# Side-chain replacements in a minibinder against autophagy-related protein 2

The target is the Chorein N-terminal domain of autophagy-related protein 2 from Caenorhabditis elegans.

Target sequence: WCKVMLQRYMGAWLDNNLSVDQLSLELANGCLELDNLDINTKAVSNGFLQCNIPLKLIDGYLGKIKIEIPWLSLMTDPTRMCIEDLQLTF

Starting binder sequence: SESPVEFFGVALFAPPGGADDPDDRMAARLVGEALSRKSRGPPNTVLPPLVEDVPETDRVVVVFASREGNRYDFEFYRLPPDDAAELLN

This is the structural model for those sequences.
Amino acid sequence: WCKVMLQRYMGAWLDNNLSVDQLSLELANGCLELDNLDINTKAVSNGFLQCNIPLKLIDGYLGKIKIEIPWLSLMTDPTRMCIEDLQLTF
Amino acid sequence: SESPVEFFGVALFAPPGGADDPDDRMAARLVGEALSRKSRGPPNTVLPPLVEDVPETDRVVVVFASREGNRYDFEFYRLPPDDAAELLN
Repeated sequence: WCKVMLQRYMGAWLDNNLSVDQLSLELANGCLELDNLDINTKAVSNGFLQCNIPLKLIDGYLGKIKIEIPWLSLMTDPTRMCIEDLQLTF
Repeated sequence: SESPVEFFGVALFAPPGGADDPDDRMAARLVGEALSRKSRGPPNTVLPPLVEDVPETDRVVVVFASREGNRYDFEFYRLPPDDAAELLN
């Protein structure tokens, strides 16, 4: 299921003090919002290699990411994602 | 000269173990395509919807993407074909 995979991979890509239990609870409530995150450059660079992209991420910052999952209406309503102030250094 | 945001979108949504799950591959490709189109266009733009069948299901993934300055907004739908057609009208 894509949302479970996103939760799993978001923790691997971000290098802040993330609590797996807190992330799981927020996603179970249908809303995840994280601010001022440092990007895990090694995990992102490995993802580039898996997608055949010849880039290495040197530094990364994510000002805000917000994900909203309408669990009760998943078949009719969209999952929403907002990304703000994404800064990447290659 | 390609935009770093385009490549980050693809890397962010690709699973660490590779793109073996068809749903994960489709989502990563659609996000990467949306970010690629937005980074080369004018700011504050709304992209045409990205539409793709989900393999081995009767579902269609529809992705709406828009950009306002440094803010990117995405809406992901997974709908039966008739509902997806209604949404796109």

All structures and effects on binding described here are computed rather than measured.

## F7A + P15A + N70S

At first pass, F7A + P15A + N70S seems neutral for predicted binding, and the starting design remains the running best. In binder helix 1, A7 loses the contacts F7 makes with target F48, I53 and L55, while position 15 moves from target Y9 to W13. Loop residue S70 keeps the backbone hydrogen bond to target D85 and adds another to that residue. The binder also shifts, so new contacts may offset the lost ring.

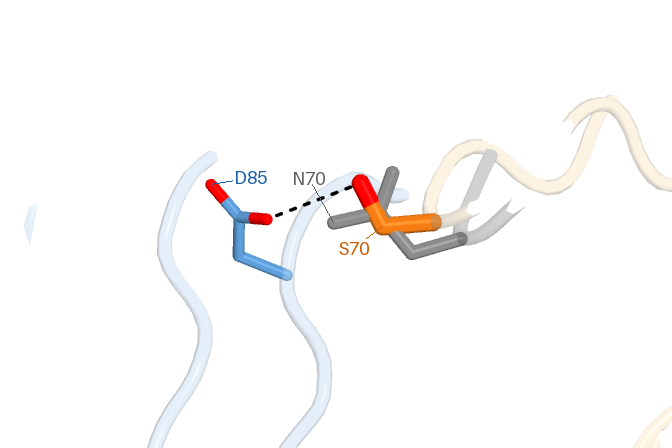
N70S beside target D85, with the old side chain gray, the new one orange and the target blue. The close-ups each come from a single predicted structure, whose polar contacts are dashed; a bond that most other predictions lack is treated as absent in the text.

## A11V + P16V + Y72I

When A11V + P16V + Y72I goes into the binder, predicted affinity falls. In the running best, A11 lies against target W13 and F48, P16 meets target Y9, and Y72 in strand 4 pairs its backbone with target I83. The variant cannot be placed reliably, so contacts do not reveal which replacement is responsible.

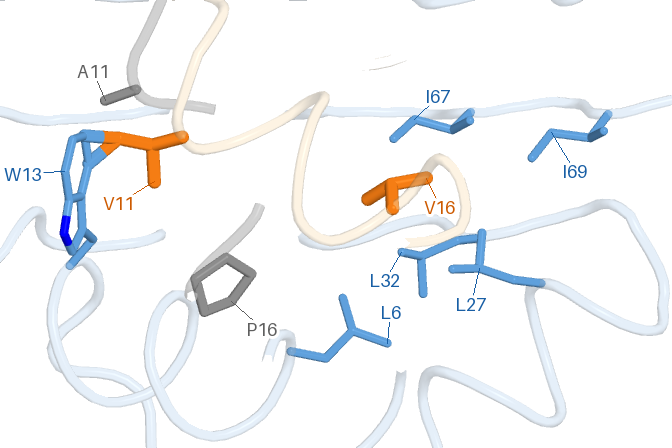
P16V and A11V with target L6, W13, L27, L32, I67 and I69, the old binder overlaid on the new pose.

## P15D + R71H + F74E

For P15D + R71H + F74E, modelled binding deteriorates sharply relative to the running best, and no dependable pose emerges. Beforehand, binder P15 touches target Y9, R71 lies along target C82 and E84, and F74 covers target M81 and I83. A carboxylate would be costly to bury on that last, nonpolar patch, although F74E is not tested alone.

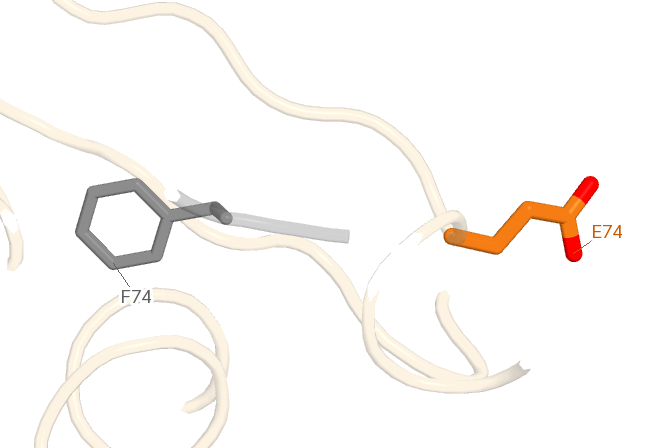
F74E, with the old binder overlaid on the new pose.

## P15A + F76V + D83R

P15A + F76V + D83R seems to help predicted binding and becomes the running best. In strand 4, V76 retains the backbone hydrogen bond to target T79 but gives up the ring's packing against T79 and M81. Binder A15 loses target Y9, and R83 in helix 3 only grazes target T76. These contacts do not explain the gain.

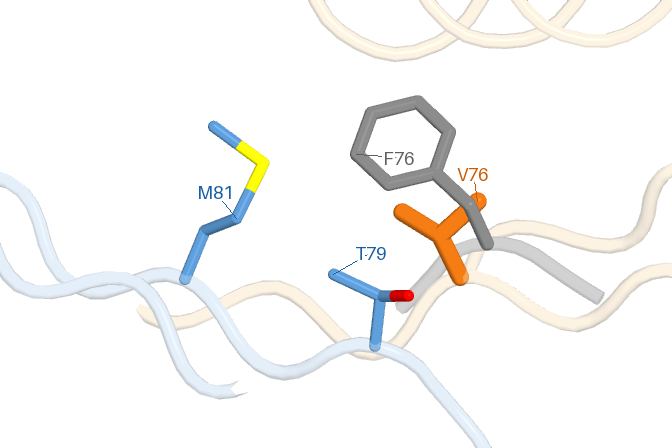
F76V beside target T79 and M81.

## F7A + A11L + N70S

With F7A + A11L + N70S in the binder, predicted affinity holds, and the variant is not carried forward. Binder A7 still reaches target F48 and I53, while L11 trades target W13 for G47 and stays on F48. S70 preserves the backbone bond to target D85. Much the same surface remains covered, which may account for the level result.

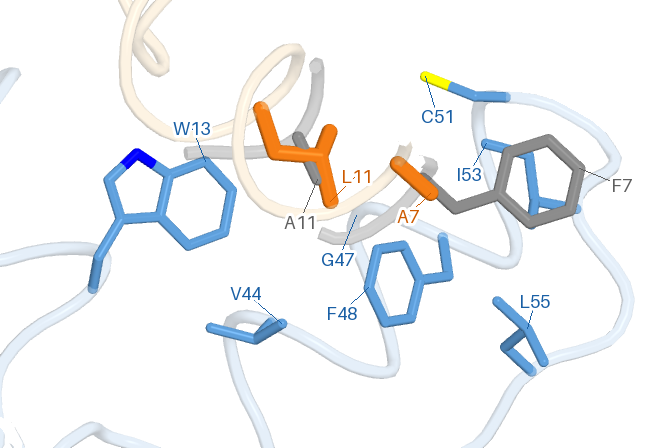
F7A and A11L among target W13, V44, G47, F48, C51, I53 and L55.

## G18Q + R59M + F74Y

For G18Q + R59M + F74Y, computed binding persists essentially unchanged, and the running best stays. Binder loop residue Q18 gains a hydrogen bond to target R8 and packing against R8 and Y9. However, M59 in strand 3 loses target M75, and Y74 keeps target M81 but loses I83. Gains and losses plausibly cancel.

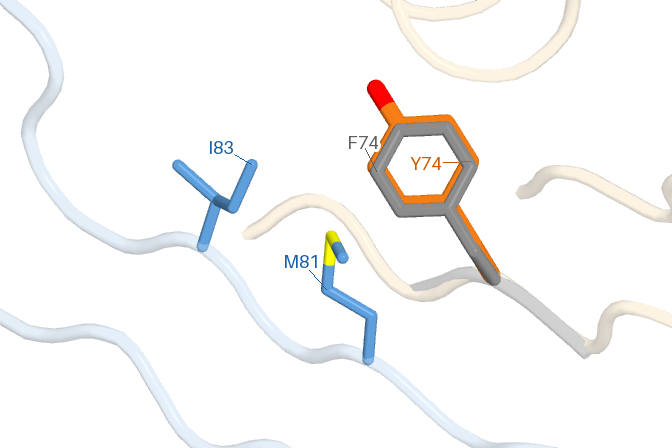
F74Y beside target M81 and I83.

## A11W + A19Y + V76P

A11W + A19Y + V76P seems to hurt predicted binding severely, leaving no trustworthy pose. Binder V76 shares a backbone hydrogen bond with target T79, and proline, lacking an amide hydrogen, could disrupt this strand pairing. Tryptophan may also crowd target W13 and F48, where A11 sits. Binder loop residue A19 has no stable contact to lose.

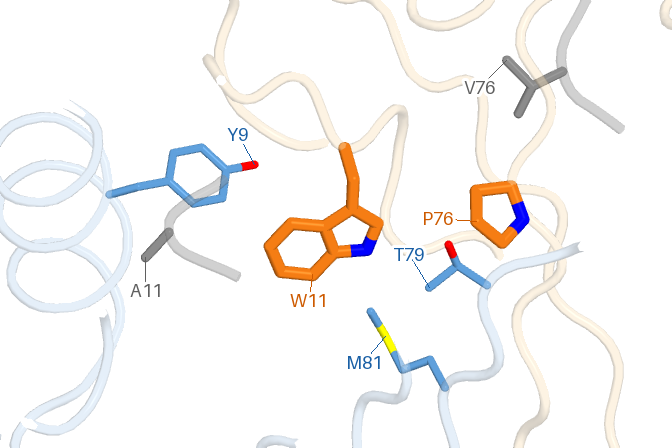
A11W and V76P with target Y9, T79 and M81, the old binder overlaid on the new pose.

## S39D + N70S + V76I

When the binder takes S39D + N70S + V76I, predicted affinity falls steeply and its placement becomes uncertain. In the running best, S39 in helix 2 makes no lasting contact, while N70 and V76 bond to the backbone of target D85 and T79. Since N70S is tolerated in earlier variants, suspicion falls on the other replacements, but the contacts offer no explanation.

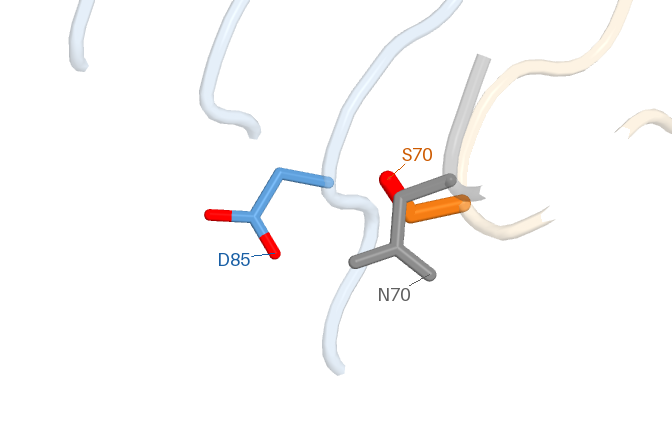
N70S beside target D85.

## D73E + R78T

For D73E + R78T, modelled binding stays level with the running best, which is retained. Both positions lie in strand 4. Either acid at 73 only brushes target M81 and C82, and T78 keeps a faint contact with target L74 while losing M75. The pose shifts, but such marginal side chains probably contribute little.

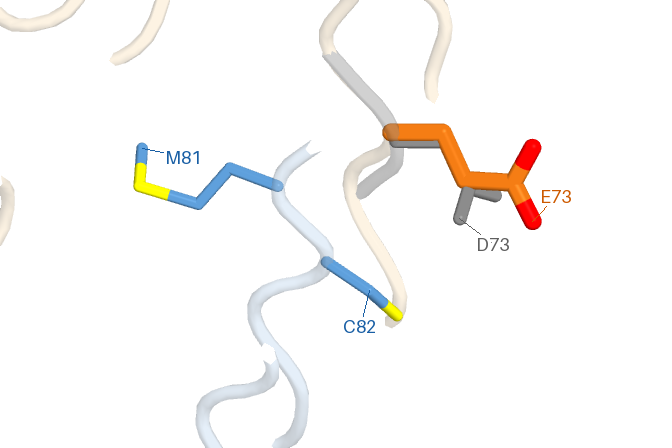
D73E beside target M81 and C82.

## P16L + L35F + N70S

P16L + L35F + N70S seems neutral for predicted binding and is set aside. Binder P16 only skims target W13 and Q50, whereas L16, in a shifted pose, reaches the nonpolar target residues L14, L27, L32 and I67. Binder F35 stays on target L86, and S70 adds a hydrogen bond to target D85. The added contacts bring no net benefit, for reasons that are unclear.

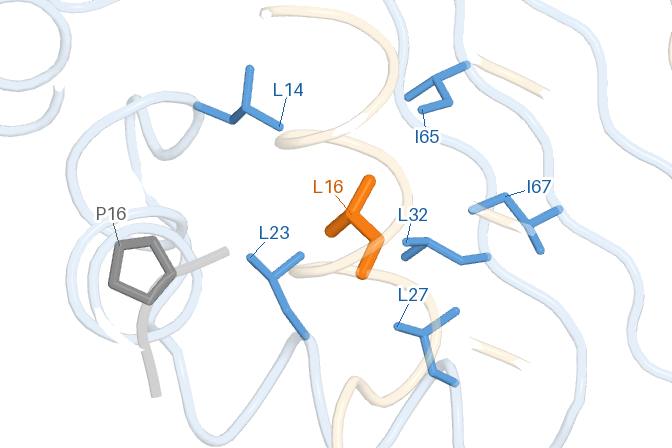
P16L with target L14, L23, L27, L32, I65 and I67, the old binder overlaid on the new pose.

## A11Q + P16L + D24S

When A11Q + P16L + D24S enters the binder, predicted affinity rises, making this the running best. Binder L16 exchanges proline's glancing contacts for packing against target M10, I65 and I67. Q11 keeps target W13 but loses F48, and position 24 has no stable contact before or after. Binder R71 also gains a salt bridge to target E84. Burying leucine is a plausible contributor, but its previous, neutral appearance suggests that the accompanying replacements matter.

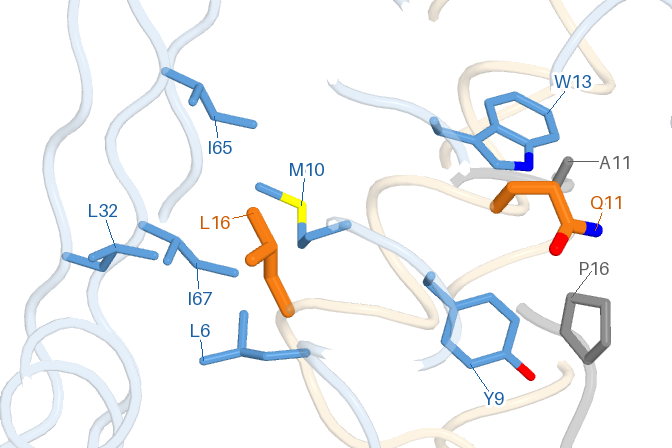
P16L and A11Q with target M10, W13, I65 and I67, the old binder overlaid on the new pose.

## L16T + Y72L + L79K

For L16T + Y72L + L79K, computed binding deteriorates relative to the running best. The smaller, more polar T16 touches target L32 and I67 but loses M10 and I65. Binder L72 keeps its backbone bond to target I83 without tyrosine's packing. K79 swaps packing against target T76 for hydrogen bonds to the backbone of M75 and T76. These bonds apparently do not repay the lost nonpolar contact.

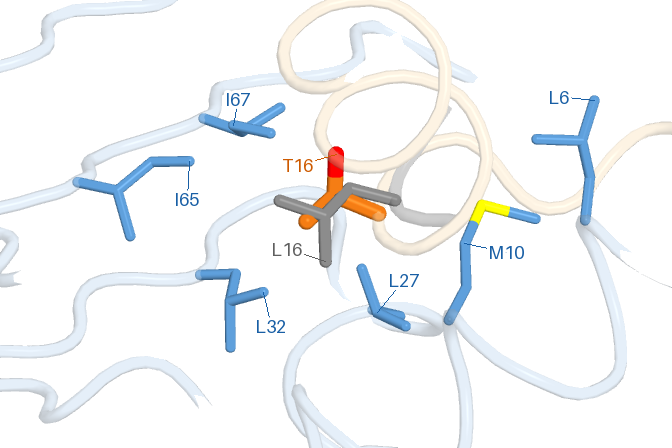
L16T among target L6, M10, L27, L32, I65 and I67.

## E75T + V76F + L79I

E75T + V76F + L79I seems to hurt predicted binding slightly. In strand 4, T75 touches target P78 but replaces the salt bridge to target R80 with a hydrogen bond. Binder F76 regains packing against target T79, while I79 leaves target T76 and scarcely reaches M75. Losing the charge pair may contribute, and the direction agrees with the earlier gain that includes F76V.

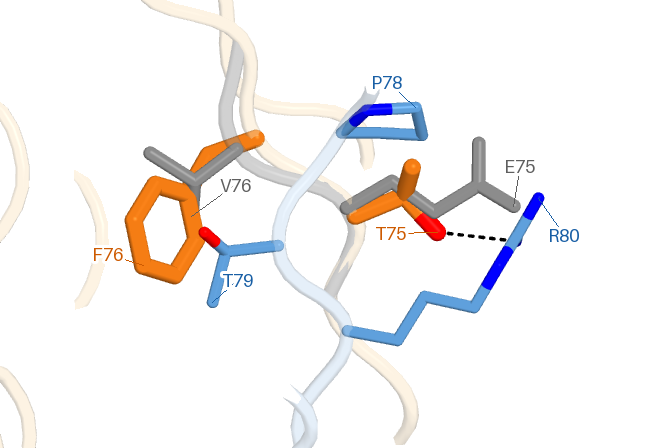
E75T and V76F beside target P78, T79 and R80.

## L12M + N70L + P80V

With L12M + N70L + P80V in the binder, predicted affinity falls slightly. In helix 1, M12 extends beyond leucine's contact with target I65 to reach M10 and I83. Binder L70 keeps the same contacts with target D85, and loop position 80 still grazes target M75. The small loss has no clear structural cause, although binder F8 parts from target W13.

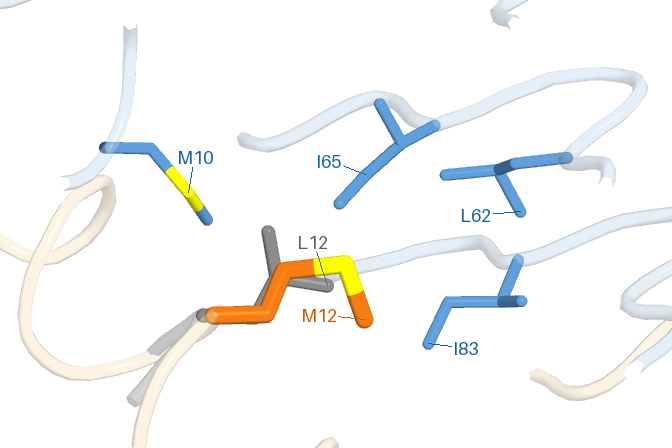
L12M among target M10, L62, I65 and I83.

## F7A + N70S

For F7A + N70S, modelled binding improves, and the variant becomes the running best. Binder A7 releases target G47 and C51 but keeps F48 and I53, and Q11 now reaches target F48, perhaps using room the ring vacates. S70 adds a hydrogen bond to target D85, a natural partner for a hydroxyl, while binder R71 loses its salt bridge. The same pair is neutral alongside P15A or A11L in earlier backgrounds, so its benefit appears to depend on context.

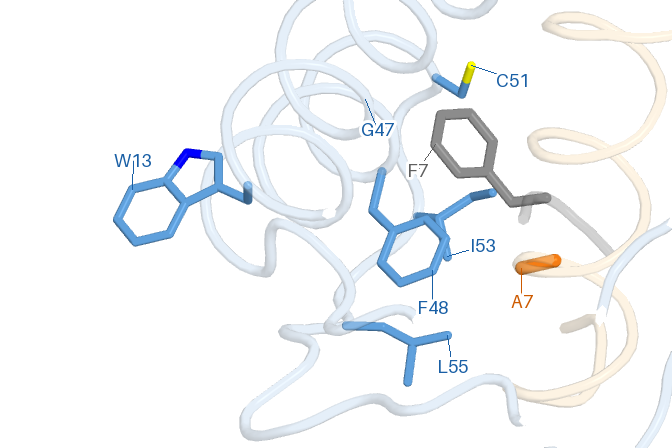
F7A among target W13, G47, F48, C51, I53 and L55.

## Q11L + R78F

Q11L + R78F seems to hurt predicted binding. Binder position 11 moves from target G47 and F48 to W13, I39 and V44, and F78 settles against target L74, which arginine only brushes. The pose shifts, pulling binder P4 off target L55 and F90, and A7 off target I53. The added hydrophobicity may draw helix 1 into a less favorable position.

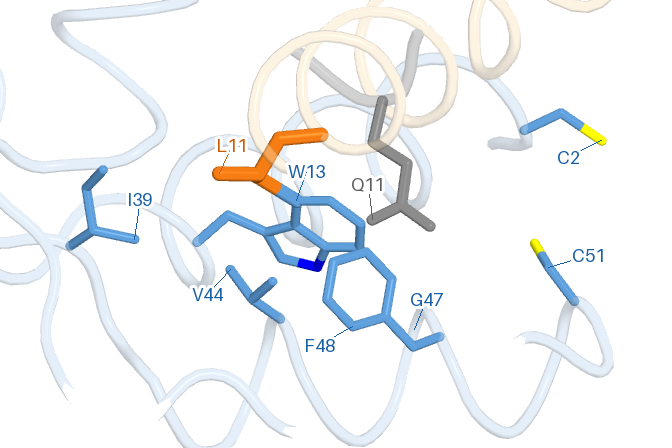
Q11L among target C2, W13, I39, V44, G47, F48 and C51.

## The final design

The overall best carries F7A + A11Q + P15A + P16L + D24S + N70S + F76V + D83R. Its predicted binding is far better than that of the start, with moderate confidence in the modelled interface.

Final binder sequence: SESPVEAFGVQLFAALGGADDPDSRMAARLVGEALSRKSRGPPNTVLPPLVEDVPETDRVVVVFASREGSRYDFEVYRLPPDRAAELLN

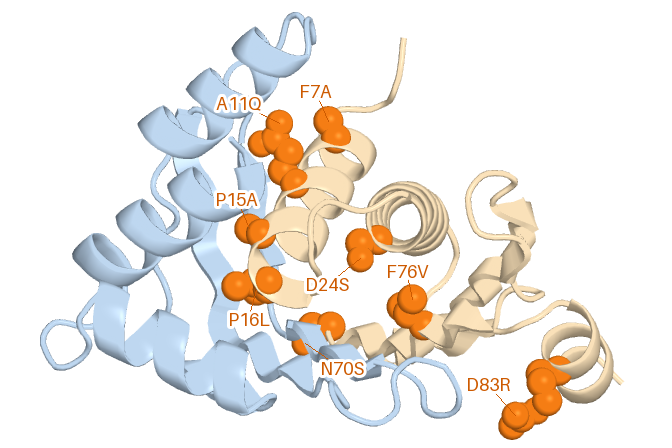
The final complex, with the target pale blue, the binder pale orange and side chains that differ from the start as orange spheres.

## What the target wants from a binder

The predictions favor a paired strand beside a largely nonpolar helix face. Because every variant combines replacements, preferences at single positions are inferences.

Binder positions 70, 72, 74 and 76 form backbone hydrogen bonds with target D85, I83, M81 and T79, respectively. The favored side chains are serine at 70 to bond with target D85, aromatics at 72 and 74 to cover target I83 and M81, glutamate at 75 opposite target R80, and valine at 76. Leucine at 79 extends the contact to target T76.

On helix 1, the predictions favor leucines at 12 and 16 against the target's I65 and I67 patch, and a small alanine at 7 together with glutamine at 11 near target F48. Binder P4, F8 and F13 supply further nonpolar packing, though none is varied.

The predictions disfavor variants that put a charge at 74, proline or isoleucine at 76, valine or threonine at 16, or valine or tryptophan at 11. Leucine at 11 appears only in neutral or poorer variants, a reminder that extra hydrophobic bulk alone does not reliably improve predicted binding.